The starting design was a helical minibinder of 64 residues that sat with its second and third helices against a mostly helical patch of SmbP, a metal-binding protein from Gammaproteobacteria.

Target sequence: MKMKKISTVASSAILALMISGNVFAAENAEGVKEHMGLTLEKTKEAQAAAAAGNKEECVKSIKAAKQHYKEVTGDAAGKPLQDAVKVLKVGQEECEKGDTQKAASTLTEVVSAIDKINAAVK

Starting binder sequence: DELAELALKIVRETAKKQGKKLPFQEIRIIIRIIRKAVKKEGPTGKEAENFITRIASRIIRAFG

This is the structural model for those sequences.
Amino acid sequence: MKMKKISTVASSAILALMISGNVFAAENAEGVKEHMGLTLEKTKEAQAAAAAGNKEECVKSIKAAKQHYKEVTGDAAGKPLQDAVKVLKVGQEECEKGDTQKAASTLTEVVSAIDKINAAVK
Amino acid sequence: DELAELALKIVRETAKKQGKKLPFQEIRIIIRIIRKAVKKEGPTGKEAENFITRIASRIIRAFG
């Protein structure tokens, strides 16, 4: 659409309609963004707890992350999230066994994967 | 509180020594974890500073 029609008054009305449609999608997308953001935060907490040698806090933080990633739907719930969750479960097992330095390394992979998912959702 | 302020000082110094810039959200997470570790282990005085420094170094290195 190359006309100089411009984005003037009529373009403003079209943008308003698009924004209204985006509001409906944004409510669903906002819920997904919130859950993915909390997944990331709790995974970083687990990473930090594992690095600190605190296996109990590591496991607690991973379980908190689960409460959020299980609510994720839509495009964010695809294979990259599923793969990240598999690695997160490995990190949980490592923390439960007390292998917290290995868990910190494992959880670094998870944080990176979730960061990429969150960047794509935004 | 005094522990949070001490941890913040040490976290900032440690990040600078490692050449890393940490977003505020990551600093909050690190301080929260350090406070929990200090409450669990119970170090006092100079031992607490050394403990916090050791823990901060490990966490900040893991965060990249």
């Amino acid at each position: 659409m190359k006309m100089k029609k411009i984005s003037t008054v009529a373009s403003s009305a079209i943008l308003a309609l698009m924004i209204s449609g985006n509001v409906f999608a944004a409510e669903n997308a906002e819920g997904v963004k919130e859950h993915m953001g909390l997944t990331l935060e709790k995974t970083k907490e687990a990473q930090a707890a594992a690095a600190a040698g605190n296996k109990e806090e590591c496991v607690k933080s991973i379980k908190a992350a689960k409460q959020h990633y299980k609510e994720v739907t839509g495009d964010a719930a695809g294979k990259p999230l599923q793969d990240a969750v598999k690695v997160l479960k490995v990190g949980q097992e490592e923390c439960e066994k007390g292998d917290t330095q290995k868990a910190a390394s494992t959880l670094t992979e998870v944080v990176s994967a979730i960061d990429k998912i969150n960047a794509a959702v935004k | 509180d005094e522990l949070a302020e001490l941890a913040l000082k040490i976290v900032r110094e440690t990040a600078k020594k490692q050449g890393k810039k940490l977003p505020f959200q990551e600093i909050r997470i690190i301080i929260r974890i350090i406070r929990k570790a200090v409450k669990k282990e119970g170090p006092t005085g100079k031992e607490a500073e050394n403990f916090i420094t050791r823990i901060a170094s490990r966490i900040i290195r893991a965060f990249g």

Every structure and every effect on binding described here was computed, not measured. In the middle of the interface, the binder's Ile33, Ile55, Arg58 and Ile59 covered the target's Ala48, Ala49, Ala51 and Ala52, with binder residues Ile29, Ala62 and Phe63 alongside. Salt bridges ran along helix 2, from the binder's Glu26 to target Lys44, Arg32 to target Glu41 and Glu45, Lys36 to target Glu57, and Lys40 to target Glu56. All swaps were made in the binder, each mutant starting from the best design so far.

## Mutant 1: Lys40→Glu

Lys40, on helix 2, formed a salt bridge with the target's Glu56, and Lys40→Glu reversed its charge. Computed binding went down sharply. The bridge was gone, and Glu40 only grazed target Asn54. Losing an attraction to this acidic edge of the site was the likely cost, and lysine stayed.

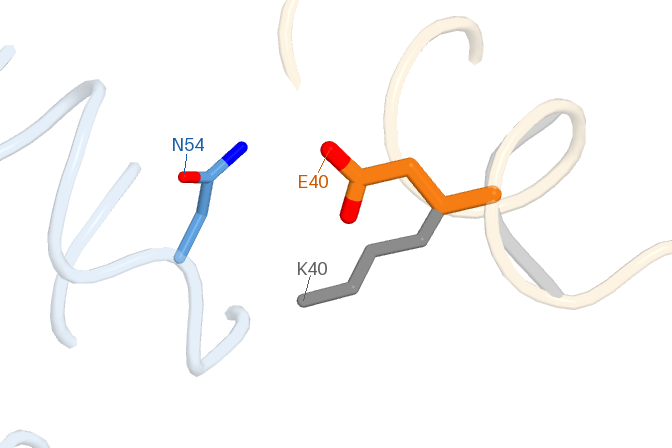
Lys40→Glu near target Asn54, with the old binder laid onto the new pose and the old side chain in gray, the new one in orange and the target in blue. Throughout, dashed lines are the polar contacts of just the one model drawn; some don't hold up in repeat predictions, and the text doesn't count them.

## Mutant 2: Ala62→Val

Ala62→Val enlarged a helix 3 residue that made a backbone hydrogen bond to the target's Gln47. The mutant was more likely to bind, by the model. Valine kept that bond and also rested against target Gln47 and Ala51, so its extra methyl groups probably covered surface that alanine could not reach. Val62 was carried forward.

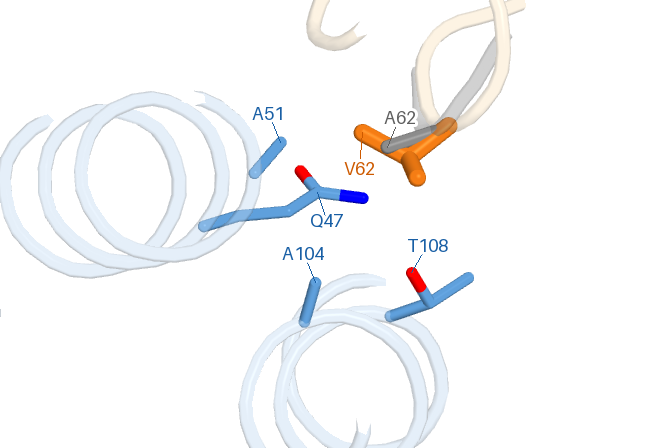
Ala62→Val with target Gln47, Ala51, Ala104 and Thr108.

## Mutant 3: Arg58→Asn

Arg58, on helix 3, lay against the target's Ala51. With Arg58→Asn, computed binding went down. The shorter asparagine scarcely reached Ala51, which suggested that arginine's long side chain had supplied useful packing. The swap was dropped.

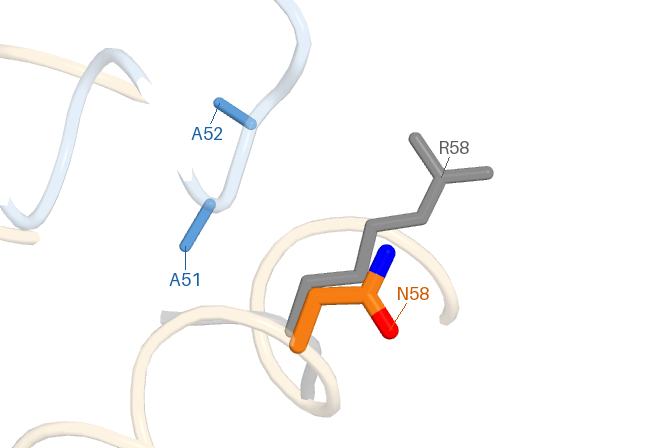
Arg58→Asn beside target Ala51 and Ala52.

## Mutant 4: Glu26→Asp and Ile33→Val

Two helix 2 residues each lost a carbon: Glu26→Asp at the salt bridge to target Lys44, and Ile33→Val over target Ala48 and Ala49. Computed binding went up, and both swaps joined Val62 in the best design so far. Each new residue kept its partners, while the binder's Ile29 gained contact with target Glu41. Shorter side chains may have let the helix settle more snugly, though this mutant alone could not assign the gain to either swap.

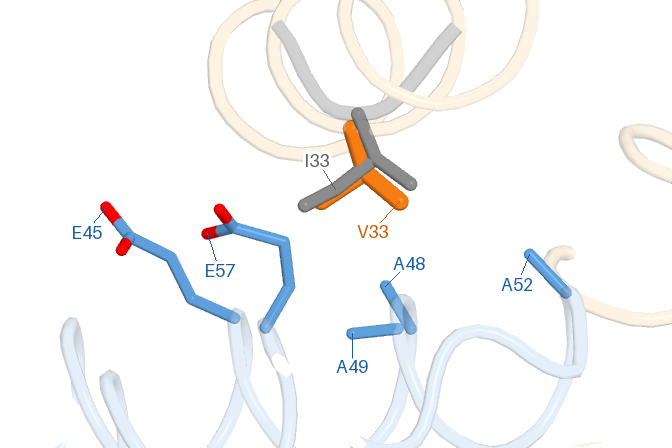
Ile33→Val among target Glu45, Ala48, Ala49, Ala52 and Glu57.

## Mutant 5: Arg58→Tyr

Arg58→Tyr put an aromatic ring where arginine had met the target's Ala51. By the model, this mutant was far less likely to bind, and it was set aside. Tyrosine still touched Ala51, but the binder's Val62 lost its backbone hydrogen bond to target Gln47. The stiff, bulky ring may have nudged the end of helix 3 out of position.

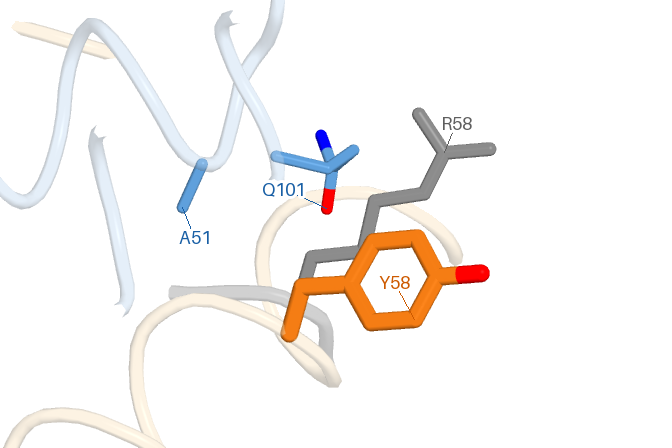
Arg58→Tyr with target Ala51 and Gln101.

## Mutant 6: Arg58→Asn

Arg58→Asn came up again at the contact with target Ala51, now in a binder carrying Asp26 and Val33. Computed binding was about unchanged. This time asparagine did sit against Ala51, and the binder's Ile59 reached that alanine too, perhaps making up for the shorter side chain. Arginine stayed, but its value seemed to depend on the surrounding design.

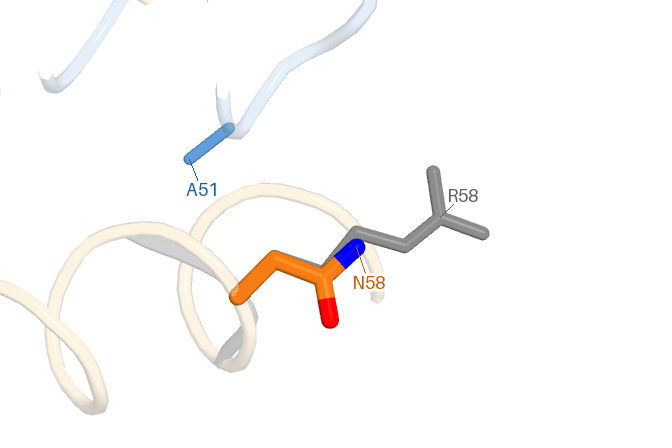
Arg58→Asn next to target Ala51.

## Mutant 7: Phe63→Arg

Phe63, in the loop after helix 3, leaned on the target's Lys44, Gln47 and Ala48. Phe63→Arg left the design less likely to bind, by the model. Arginine hydrogen-bonded to Gln47 and to the backbone of Lys44, but lying against that lysine brought like charges together. Its contact with Ala48 was gone, as was the backbone bond from binder Val62 to target Gln47. The new polar contacts apparently did not repay these costs, and phenylalanine remained.

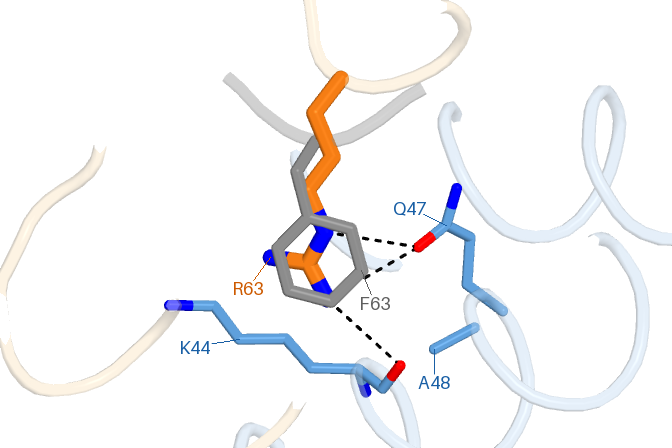
Phe63→Arg with target Lys44, Gln47 and Ala48.

## Mutant 8: Thr44→Glu

The binder's Thr44 sat in a loop with no lasting contact to the target, and Thr44→Glu gave it a negative charge. Computed binding held about level. Glutamate found no partner either, presumably being too far from the interface to matter, and it was not kept.

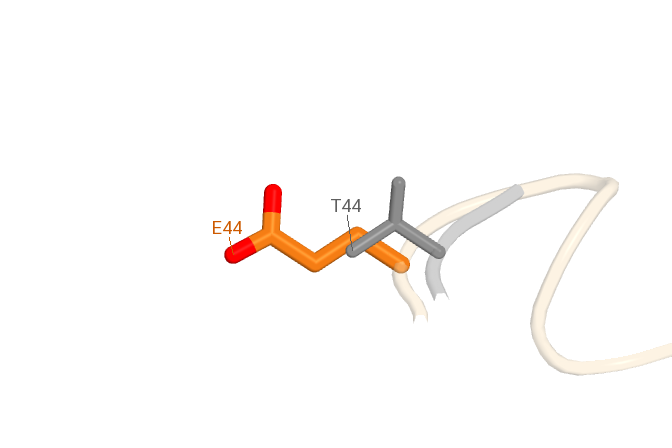
Thr44→Glu, with no target residue close enough to draw.

## Mutant 9: Ala37→Asn

Ala37→Asn added an amide to a helix 2 position that had made no consistent contact with the target. The model found the mutant about as likely to bind as before. Asn37 touched and hydrogen-bonded to Asn54, in a target loop. A bond at the rim often just replaces one to water, which may be why it brought no gain. Alanine was retained.

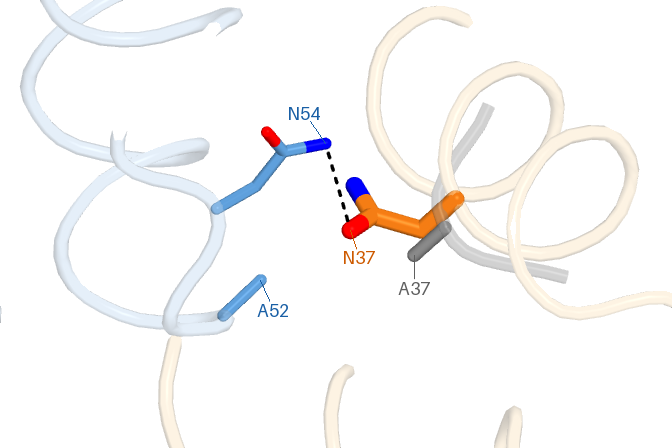
Ala37→Asn near target Ala52 and Asn54.

## Mutant 10: Glu13→Arg

Glu13, on helix 1, had no regular partner on the target. Reversing its charge with Glu13→Arg made little difference to computed binding. Arginine also stayed clear of the target, as fitted a helix outside the binding face, and the swap was not adopted.

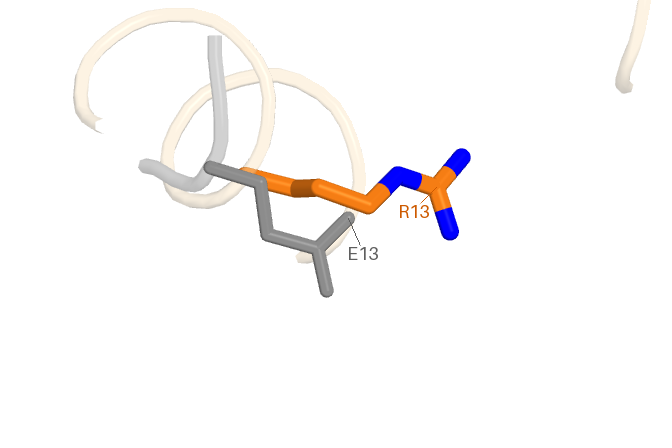
Glu13→Arg, with no target residue near enough to be shown.

## Mutant 11: Arg61→Ala

Arg61→Ala cut back a helix 3 side chain that had no stable hold on the target. Computed binding stayed much the same. Alanine did not engage the target either, so the position seemed to contribute little despite being next to the binder's Val62. Arg61 was left in place.

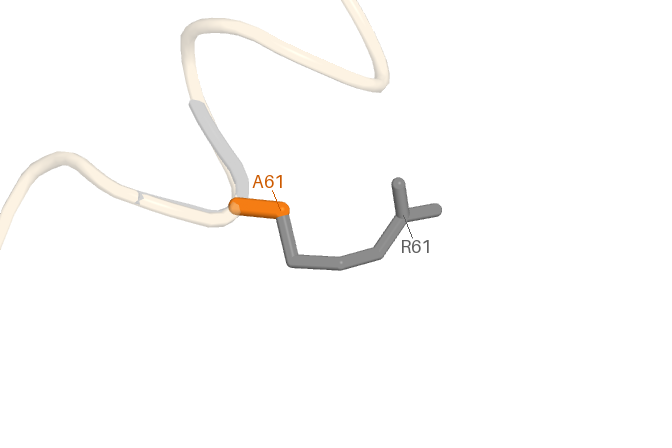
Arg61→Ala, with no target residue within drawing range.

## Mutant 12: Ile29→Val and Ile55→Val

Ile29, on helix 2, lay across the target's Glu41, Lys44 and Glu45, while Ile55, on helix 3, met target Ala52. With Ile29→Val and Ile55→Val together, the design was about equally likely to bind, by the model. Val29 let go of Glu41 but held Lys44 and Glu45, and Val55 still reached Ala52. The smaller branched side chains seemed to preserve enough packing, though neither was carried forward.

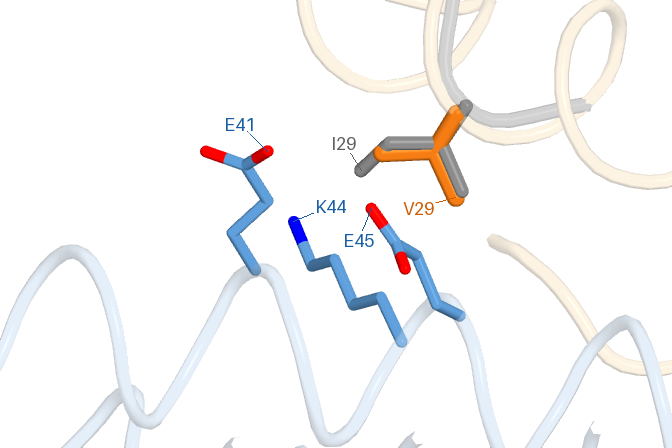
Ile29→Val with target Glu41, Lys44 and Glu45.

## Mutant 13: Ile59→Leu

Ile59, on helix 3, covered the target's Ala48 and Ala52, and Ile59→Leu moved its branch point without changing its size. Computed binding fell steeply. The model could not place the mutant reliably, so there were no new contacts to interpret. Alanines cannot rearrange to suit a partner, and the fit here may have depended on isoleucine's particular shape. Ile59 stayed.

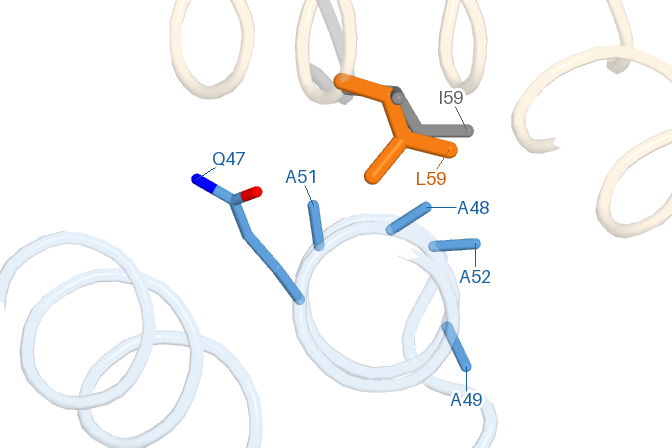
Ile59→Leu, with the mutant laid onto the earlier design's pose, beside target Gln47, Ala48, Ala49, Ala51 and Ala52.

## Mutant 14: Lys40→Glu

Lys40 still paired with the target's Glu56 when Lys40→Glu was repeated, now alongside Asp26, Val33 and Val62. Computed binding hardly moved. Glu40 hydrogen-bonded to target Asn54, although it sat near the like charge of target Glu57. The new bond, or a better fit elsewhere, may have cushioned a swap that had been so costly in the starting design. Lysine was kept.

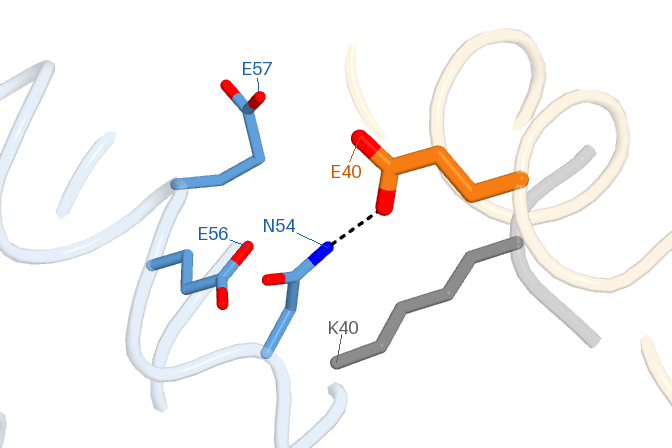
Lys40→Glu with target Asn54, Glu56 and Glu57.

## Mutant 15: Val33→Ile

Val33→Ile restored the original residue over the target's Ala48 and Ala49. By the model, binding was about as likely as before, and valine stayed. Isoleucine touched both alanines and target Glu45 as well. Since undoing this swap alone cost little, the gain in mutant 4 probably owed more to Glu26→Asp.

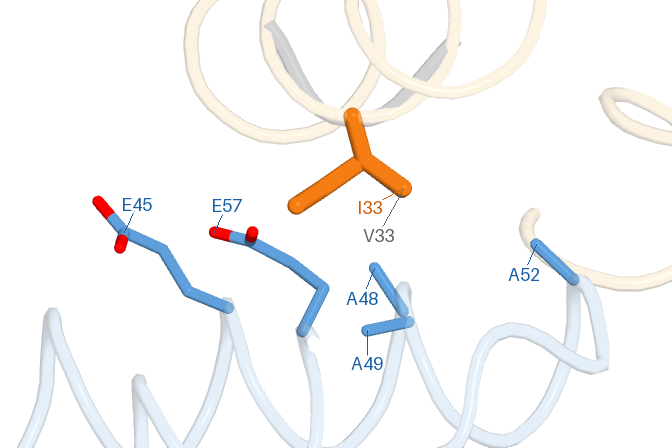
Val33→Ile among target Glu45, Ala48, Ala49, Ala52 and Glu57.

## Mutant 16: Ile55→Leu

Ile55 rested on the target's Ala52, and Ile55→Leu altered its branching. There was no appreciable change in computed binding, so isoleucine remained. Leucine made the same contact, as valine had earlier. Position 55 thus appeared much less particular about shape than position 59, one helical turn away.

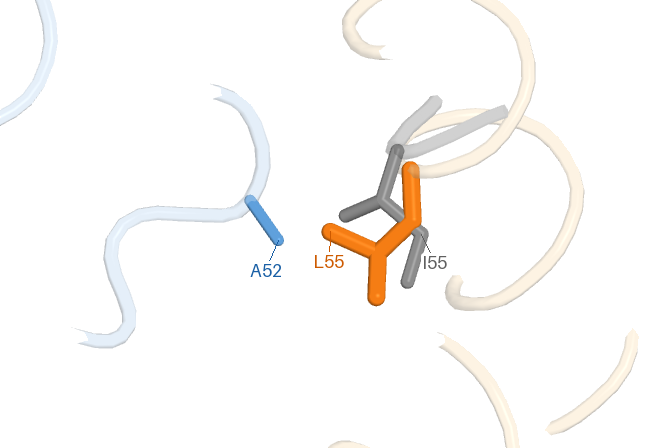
Ile55→Leu beside target Ala52.

## Mutant 17: Ile29→Pro and Lys36→Ala

Ile29→Pro replaced the residue spanning target Glu41, Lys44 and Glu45, while Lys36→Ala removed a side chain that lay along target Glu57 and formed a salt bridge with it. The mutant was much less likely to bind, by the model, and was discarded. No dependable binding arrangement emerged. Proline could have distorted helix 2, and alanine could not supply the salt bridge, but the two effects could not be separated.

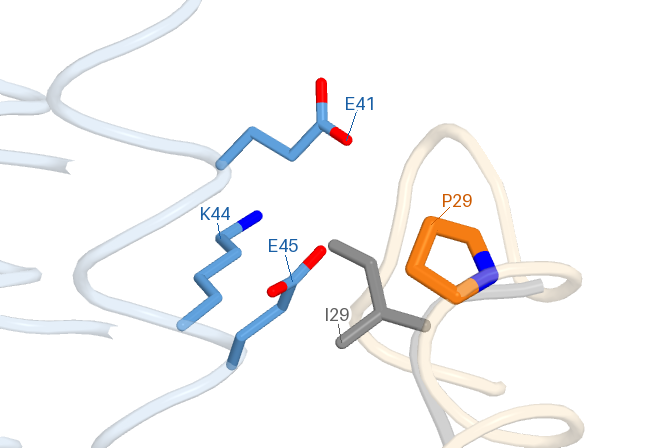
Ile29→Pro, with the mutant laid onto the earlier design's pose, near target Glu41, Lys44 and Glu45.

## Mutant 18: Asp26→Asn and Val33→Leu

Asp26→Asn neutralized the partner of target Lys44, and Val33→Leu enlarged the residue over target Ala48 and Ala49. Computed binding went down a long way. Asn26 made a hydrogen bond to Lys44 in place of the salt bridge, and Leu33 reached beyond the alanines to target Glu57. The binder's Ile29 also lost target Glu41, and its Lys40 lost the bridge to target Glu56. The missing charge, leucine's shape or both may have shifted helix 2, and neither swap was kept.

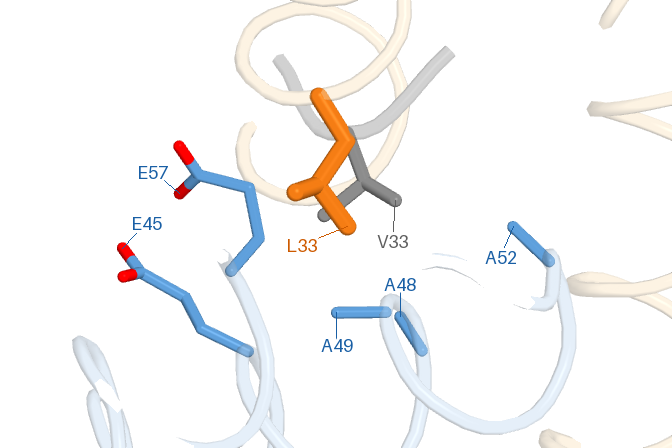
Val33→Leu with target Glu45, Ala48, Ala49, Ala52 and Glu57.

## Mutant 19: Asp26→Glu and Val62→Ala

Asp26 bridged to the target's Lys44, and Val62 met target Gln47 through both packing and a backbone hydrogen bond. Asp26→Glu and Val62→Ala returned both to their starting residues. By the model, the design became far less likely to bind, and the pair was rejected. The salt bridge and backbone bond survived, but position 62 no longer packed against Gln47. This agreed with the earlier signs that Asp26 and Val62 were useful, without showing how the loss divided between them.

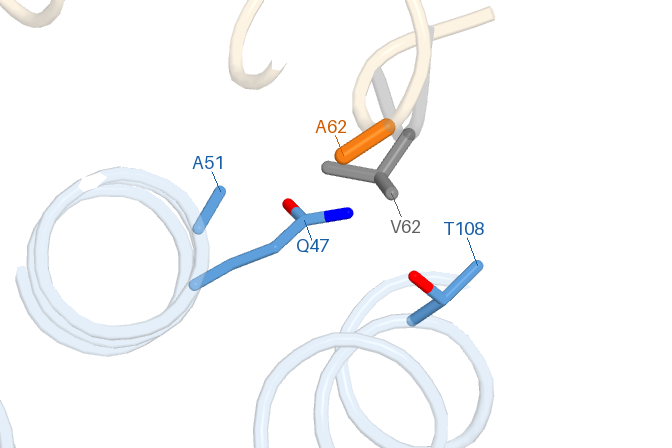
Val62→Ala with target Gln47, Ala51 and Thr108.

## The best design and what the target wanted

The best design overall was mutant 4, carrying Glu26→Asp, Ile33→Val and Ala62→Val. Its computed binding was far above that of the starting design, and its interface was predicted with confidence.

Final binder sequence: DELAELALKIVRETAKKQGKKLPFQDIRIIIRVIRKAVKKEGPTGKEAENFITRIASRIIRVFG

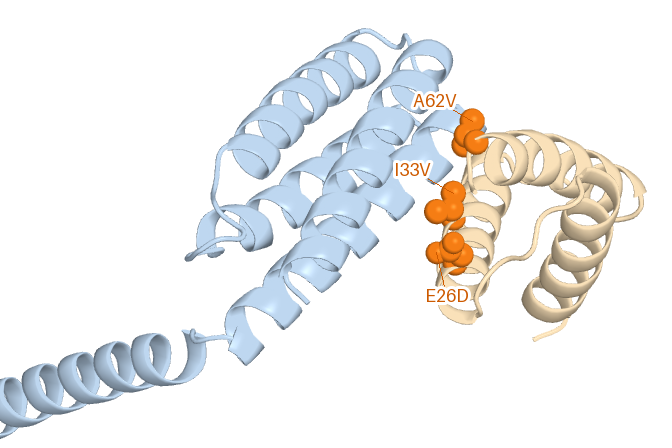
The whole final complex, with the target in pale blue, the binder in pale orange and the side chains that differ from the start as orange spheres.

The predictions favored compact, branched hydrophobic side chains on and around the target's alanine patch. That meant isoleucine at binder position 59 over target Ala48 and Ala52, valine or isoleucine at 33 over target Ala48 and Ala49, and valine at 62 against target Gln47, with phenylalanine beside it at 63. Binder position 29 accepted isoleucine or valine, and 55 took leucine as well. Arginine was the safest choice at 58, where asparagine was tolerated in only one setting.

Around that core, the favored binder matched the target's charges, with a short acidic Asp26 facing target Lys44, and Arg32, Lys36 and Lys40 facing the target's glutamates. The evidence for these was uneven: Arg32 was never changed, Lys36 was never changed alone, and Lys40 mattered in the starting design but little afterward.

The predictions argued against leucine at binder position 59, tyrosine at 58 and arginine at 63, and against pairing Pro29 with Ala36 or Asn26 with Leu33. Charge changes away from the interface and an added hydrogen bond at its rim brought no computed gain. What the model rewarded was small adjustments of side-chain size at positions already touching the target.